# Fitting a nanobody around an aspartate

An aspartate sits on a strand of the choline-binding protein from Ligilactobacillus salivarius, where lysines from our starting nanobody meet its negative charge. Nearby, the site offers a glutamate, a tyrosine, a proline and nonpolar valine surfaces.

Target sequence: MTIGEKYIPTQDKVVWYSDDGTMLYGWQNIDGKVYYFDKVTGKMTVGQKNIGGHWYLFDSKGVMQRGFQYISYQNKTVYYNKDGWMLYGHQLINGKKYYFNTITGAKE

Starting nanobody: QLQLVESGGGLVQAGGSMRLSCAASRNVDYDSVGWHRQAPGKQRELVAKILLFYTHYADSVKGRFTISRDNTKNTVYLQMNSLKVEDTAVYYCAAKLFDFPREYWGQGTQVTVSS

This is the structural model for those sequences.
Amino acid sequence: MTIGEKYIPTQDKVVWYSDDGTMLYGWQNIDGKVYYFDKVTGKMTVGQKNIGGHWYLFDSKGVMQRGFQYISYQNKTVYYNKDGWMLYGHQLINGKKYYFNTITGAKE
Amino acid sequence: QLQLVESGGGLVQAGGSMRLSCAASRNVDYDSVGWHRQAPGKQRELVAKILLFYTHYADSVKGRFTISRDNTKNTVYLQMNSLKVEDTAVYYCAAKLFDFPREYWGQGTQVTVSS
């Protein structure tokens, strides 16, 4: 029985199986880390993704990110709240005021 | 728009080693990047590919070839050891984007293994 991530080369995707052999879909919390698997294919999400109207960021291991994040290929710094949502506009974070572009989320 | 540029090909003796490089014009950290080859009179075949930290190899090259990436340089490498005459081919770098069904190819680099 295979538990955890599995790379499927023919489909260029990584999926996860539970300990009973079923593929994981949708939002998952695994050992305190949050993941999102495509609801149709089970593909582990990496990078930036819009889910339910909110932008999230997942690292190369599929883990949802929070806080300030530098997006190197867009050369911008953005902020993800505790739910993983990219924030826009005027924000108070740890007692300091910031402004994030209302279209891109880029810290100004 | 992604450009891929291969380098490192050339002439090598059987049993020798060679490293190919595929330089990407931008970050490909989340993309599936791989090497394909086409020998004279044969169809193009997958040699190796890398997605995130996962690698996959054709049976004919397992144990001899190693694919790796340096994300700080946007470059994917193919280390080819114990080369055989049968490895002679044009080697192409290809990338499949993680967020869009688009595939990009380099122009290829010739590898010739002499006996």

Numbering runs sequentially along each chain, without an antibody scheme, and the aspartate is target D12. All structures and outcomes here are computed, so experiments might tell a different story. Each mutant is built on the running best and compared with it, beginning with the starting nanobody.

## 1. F53R and F98Y

Problem: Binder F53, in the CDR2 loop, rests against target S60. Binder F98, in CDR3, touches target V46 and hydrogen-bonds through its backbone to K43. What do F53R and F98Y do?

Solution: Predicted affinity increases, making this mutant the running best. R53 forms a salt bridge with target E5, while Y98 adds packing against target K43 and a hydrogen bond to the M44 backbone. Binder L52 loses touch with target S60. Either new polar interaction could explain the gain.

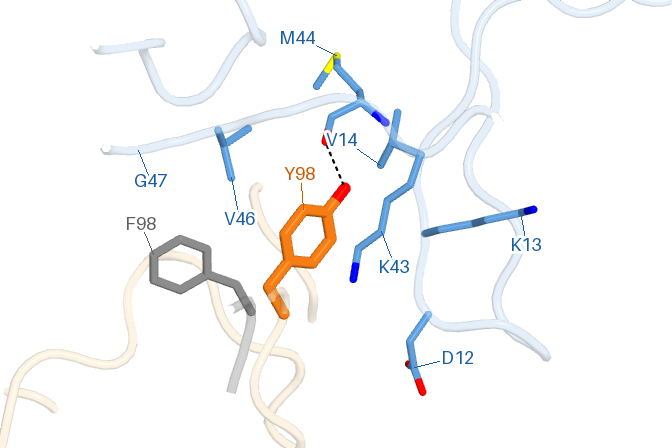
F98Y near target K43, M44 and V46, with the old side chain gray, the new one orange and target residues blue. Each close-up shows one of several predicted models, with close polar atoms joined by dashes; the discussion ignores those that don't recur across predictions.

## 2. Y30F and Y54H

Problem: Binder Y30, in CDR1, lies against target V46, G47 and S60. Binder Y54, in CDR2, hydrogen-bonds to target E5 and touches E5, Y7 and V14. How do Y30F and Y54H fare?

Solution: The mutant comes out far behind in the prediction. It cannot be placed reliably on the target, so contacts offer no explanation.

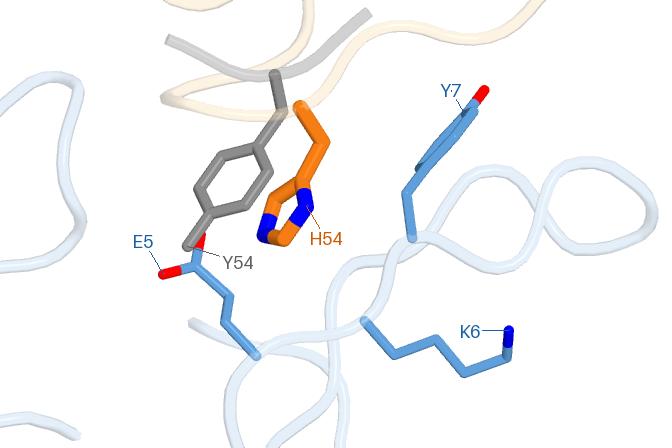
Y54H near target E5, K6 and Y7, with the old binder overlaid on the new pose.

## 3. L51W and Y54W

Problem: In CDR2, binder L51 contacts target Y7, D12 and K13, while binder Y54 bonds to target E5. What happens with L51W and Y54W?

Solution: Predicted binding is greatly reduced. W51 additionally reaches target V14, but W54 loses the E5 hydrogen bond. Binder S32 and K96 stop packing against target D12, and the K96 salt bridge breaks. Two bulky rings may crowd the area around the aspartate.

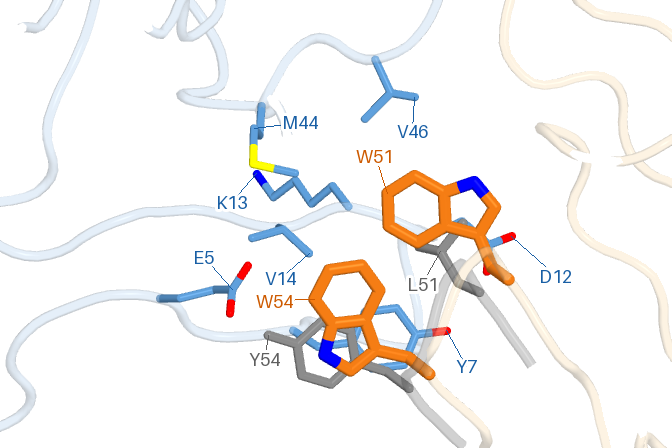
L51W and Y54W among target E5, Y7, D12, K13 and V14.

## 4. R53H and H56R

Problem: Binder R53 pairs with target E5, and binder H56, also in CDR2, leans on target P9. What comes of swapping them through R53H and H56R?

Solution: This mutant is expected to be a much weaker binder, and its position on the target is uncertain. Mostly neutral histidine would probably replace the salt bridge poorly, but either edit could be responsible.

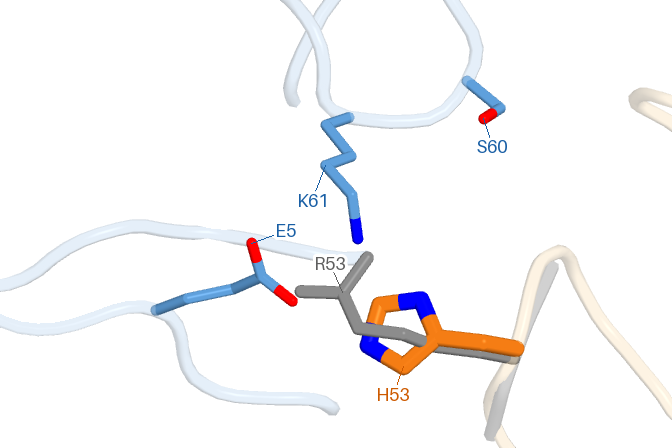
R53H with target E5, S60 and K61.

## 5. Y54H

Problem: Binder Y54 covers target Y7 and V14 while bonding to E5. What does Y54H do alone?

Solution: Predicted binding is essentially unchanged, and the running best keeps tyrosine. Histidine retains the E5 hydrogen bond and Y7 contact but loses V14, which seems dispensable here. The drop in mutant 2 therefore points to Y30F, or to the combination.

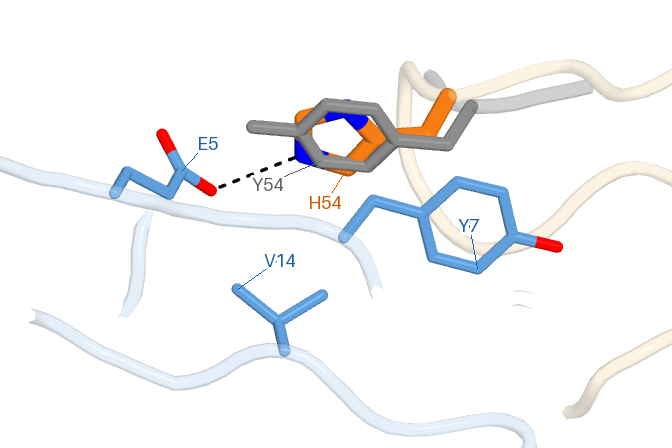
Y54H beside target E5, Y7 and V14.

## 6. H56V

Problem: Binder H56 sits against target P9. How does H56V compare?

Solution: It comes out about level in the prediction and is not carried forward. Valine touches target Y7 as well as P9, while binder K49, L51 and K96 each lose some packing. The gains and losses may cancel.

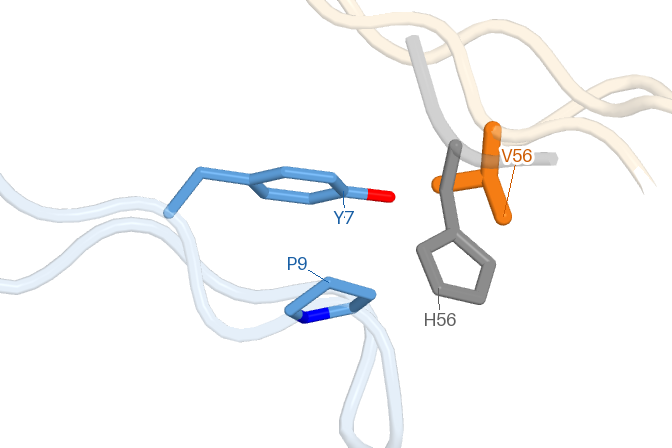
H56V next to target Y7 and P9.

## 7. Y30N and Y98V

Problem: Binder Y30 spans target V46, G47 and S60, and binder Y98 engages target K43, M44 and V46. What follows from Y30N and Y98V?

Solution: Predicted affinity decreases. N30 reaches only target V46, while V98 merely grazes K43 and V46, with no hydrogen bonds. The smaller side chains probably leave this loop surface poorly covered, though their effects cannot be separated.

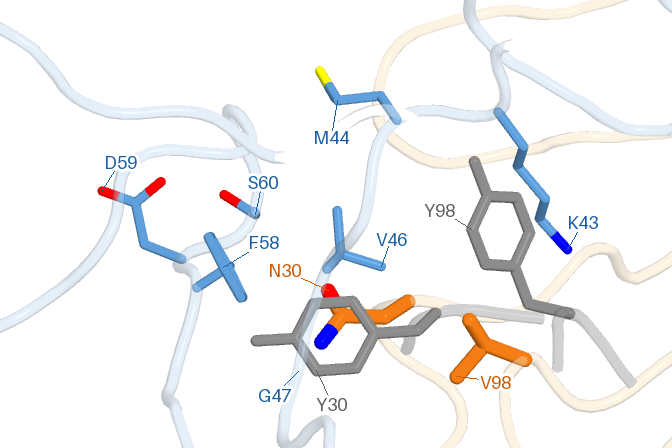
Y30N and Y98V with target K43, M44, V46, G47 and S60.

## 8. L51Y

Problem: Binder L51 nestles against target Y7, D12 and K13. What does L51Y change?

Solution: Predicted binding is improved, and Y51 joins the running best. It touches the same residues as leucine, but binder Y98 shifts, trading target K43 and M44 for contact with G47 and a hydrogen bond to the Q48 backbone. Tyrosine may fill this partly polar spot better, or the benefit may come through that shift.

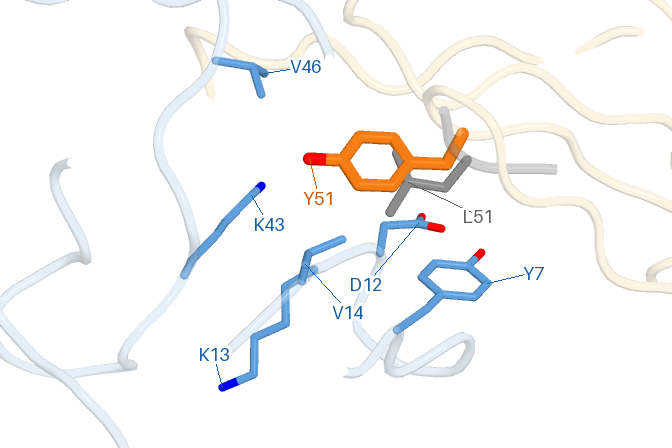
L51Y against target Y7, D12 and K13.

## 9. K49R and Y54N

Problem: Binder K49, in CDR2, forms a salt bridge with target D12, touches P9 and hydrogen-bonds to its backbone. Binder Y54 contacts target E5, Y7 and V14. Where do K49R and Y54N lead?

Solution: The mutant is expected to be a weaker binder. R49 keeps the salt bridge but lets go of P9, and N54 retains only Y7. Either loss could matter, and conserving a charge need not conserve the contacts around it.

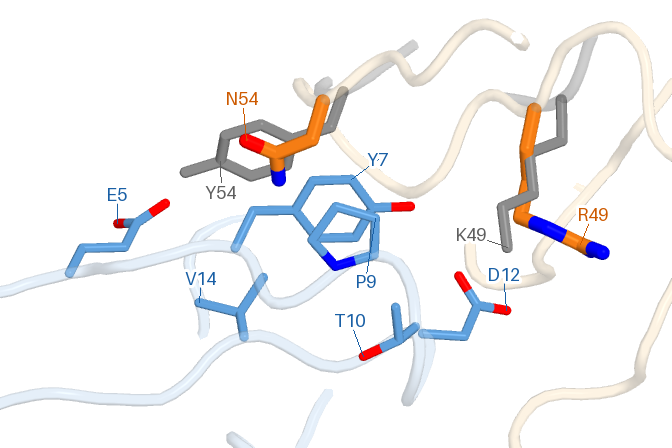
K49R and Y54N with target E5, Y7, P9 and D12.

## 10. L52M

Problem: In the running best, binder L52 of CDR2 touches target V46 and S60. What is the effect of L52M?

Solution: Predicted affinity decreases sharply. Methionine keeps V46, leaves S60 and reaches target V14, M44 and K61, while binder Y98 gains packing against target Y73. These contacts do not readily explain the drop, although leucine's compact, branched shape may fit better.

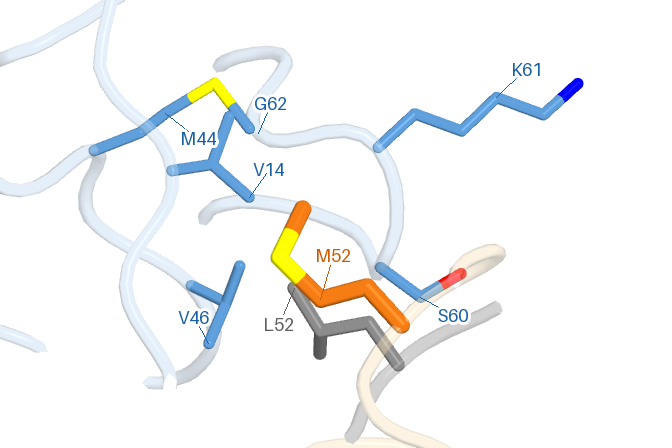
L52M among target V14, M44, V46, S60 and K61.

## 11. Y51L and Y98F

Problem: Binder Y51 meets target Y7, D12 and K13. Binder Y98 now lies on target V46 and G47, hydrogen-bonding to Y73 and the Q48 backbone. How do Y51L and Y98F compare?

Solution: Together they come out behind in the prediction. L51 keeps the same neighbors, but F98, lacking a hydroxyl, makes no hydrogen bonds and touches only V46. Mutant 8 already favored tyrosine at 51, so the share due to Y98F is unknown.

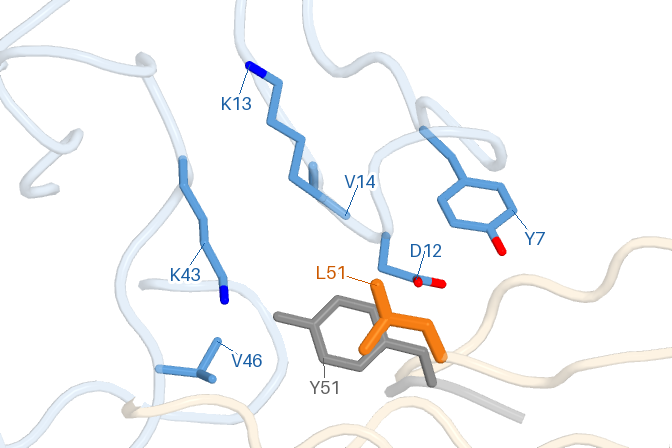
Y51L beside target Y7, D12 and K13.

## 12. Y51E

Problem: Binder Y51 borders target Y7, acidic D12 and basic K13. What does Y51E do there?

Solution: Predicted binding is greatly reduced, and no dependable bound arrangement emerges. Glutamate plausibly gives up nonpolar packing while bringing a negative charge too near D12.

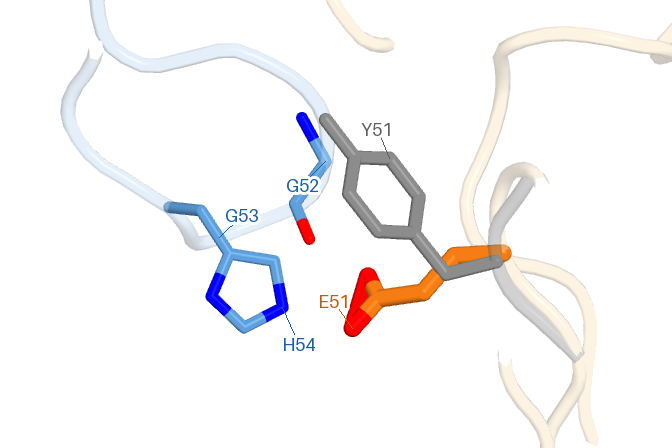
Y51E with target G52, G53 and H54, the old binder overlaid on the new pose.

## 13. Y54D

Problem: Binder Y54 hydrogen-bonds to target E5 and rests on Y7 and V14. How does Y54D fare?

Solution: Predicted affinity decreases. Aspartate keeps only the Y7 packing and puts its charge close to E5, probably turning a hydrogen bond into repulsion.

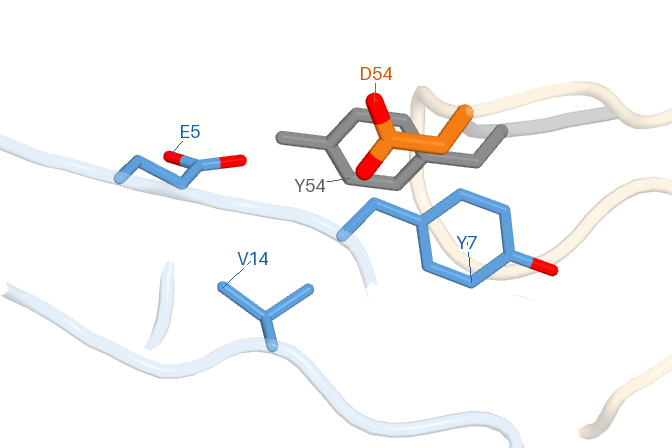
Y54D near target E5, Y7 and V14.

## 14. S32V and F100N

Problem: Binder S32, in CDR1, touches and hydrogen-bonds to target D12. Binder F100, in CDR3, has no consistent target contact. What do S32V and F100N bring?

Solution: This mutant is expected to be a stronger binder and becomes the running best. V32 rests against D12 without the hydrogen bond, and N100 has no lasting partner on the target. The contacts leave the gain unexplained, and neither edit can be credited alone.

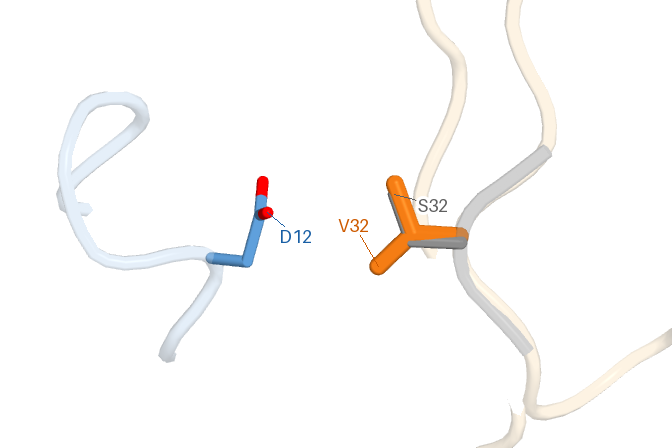
S32V next to target D12.

## 15. D29E

Problem: Binder D29, in CDR1, makes no regular contact with the target. Does D29E matter?

Solution: Predicted binding is about the same, so D29 stays. The longer glutamate reaches target S60, but that contact appears to add little.

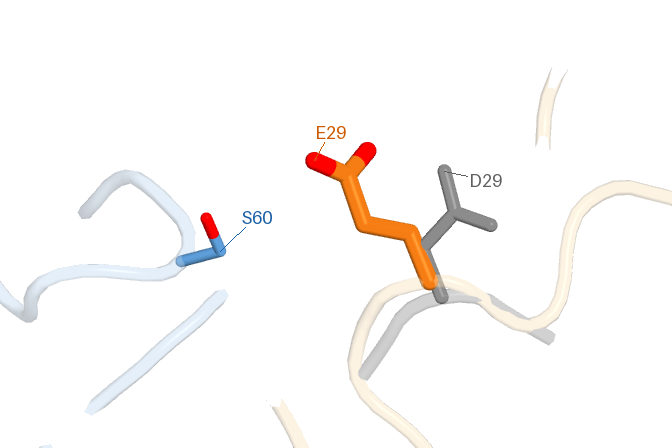
D29E with target S60.

## 16. L52Y

Problem: Binder L52 lies against target V46 and S60. What happens with L52Y?

Solution: The mutant comes out far behind in the prediction. Y52 keeps S60 but trades V46 for target K61, and binder Y30 picks up target Y73. Like methionine, tyrosine may reach too far to sit where leucine does.

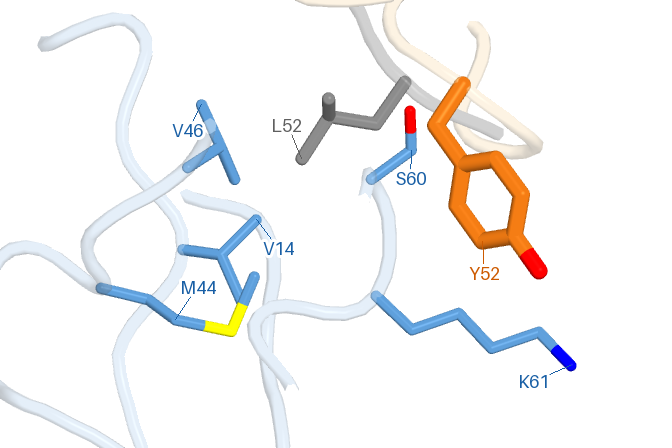
L52Y near target V46, S60 and K61.

## What this target wants

The overall best is mutant 14, which carries S32V, L51Y, F53R, F98Y and F100N. It is expected to be a much stronger binder than the start, and its interface is modelled with confidence.

Final nanobody: QLQLVESGGGLVQAGGSMRLSCAASRNVDYDVVGWHRQAPGKQRELVAKIYLRYTHYADSVKGRFTISRDNTKNTVYLQMNSLKVEDTAVYYCAAKLYDNPREYWGQGTQVTVSS

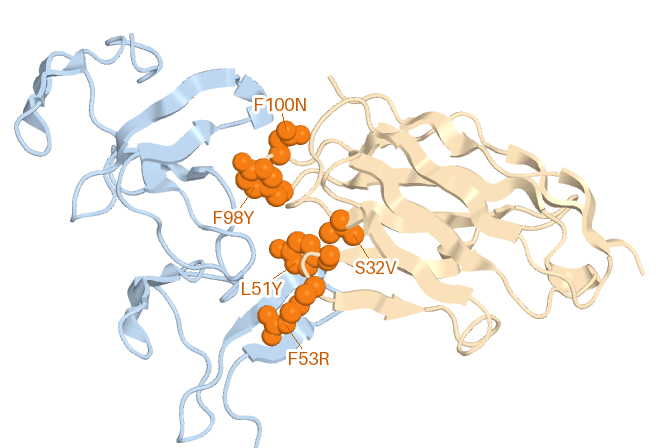
The whole final complex, with the target pale blue, the binder pale orange and side chains that differ from the start as orange spheres.

The predictions favor positive charge facing the target's acids: binder K49 and K96 at target D12, and binder R53 at target E5. Binder position 54 suits a ring that can hydrogen-bond to E5, either tyrosine or histidine. Tyrosine is preferred at 51, against target Y7, D12 and K13, and leucine at 52, against target V46 and S60.

Over the target loop around V46 and G47, the predictions favor binder tyrosines at 30 and 98, though that evidence comes from paired edits, as does the support for V32, K49, R53 and N100. Binder positions 29 and 56 tolerate the substitutions tried.

The predictions argue against acidic side chains at binder positions 51 and 54, tryptophans at both together, methionine or tyrosine at 52, and shrinking 30 and 98 at once. At this site, suitable shape and charge appear to matter more than touching extra target residues.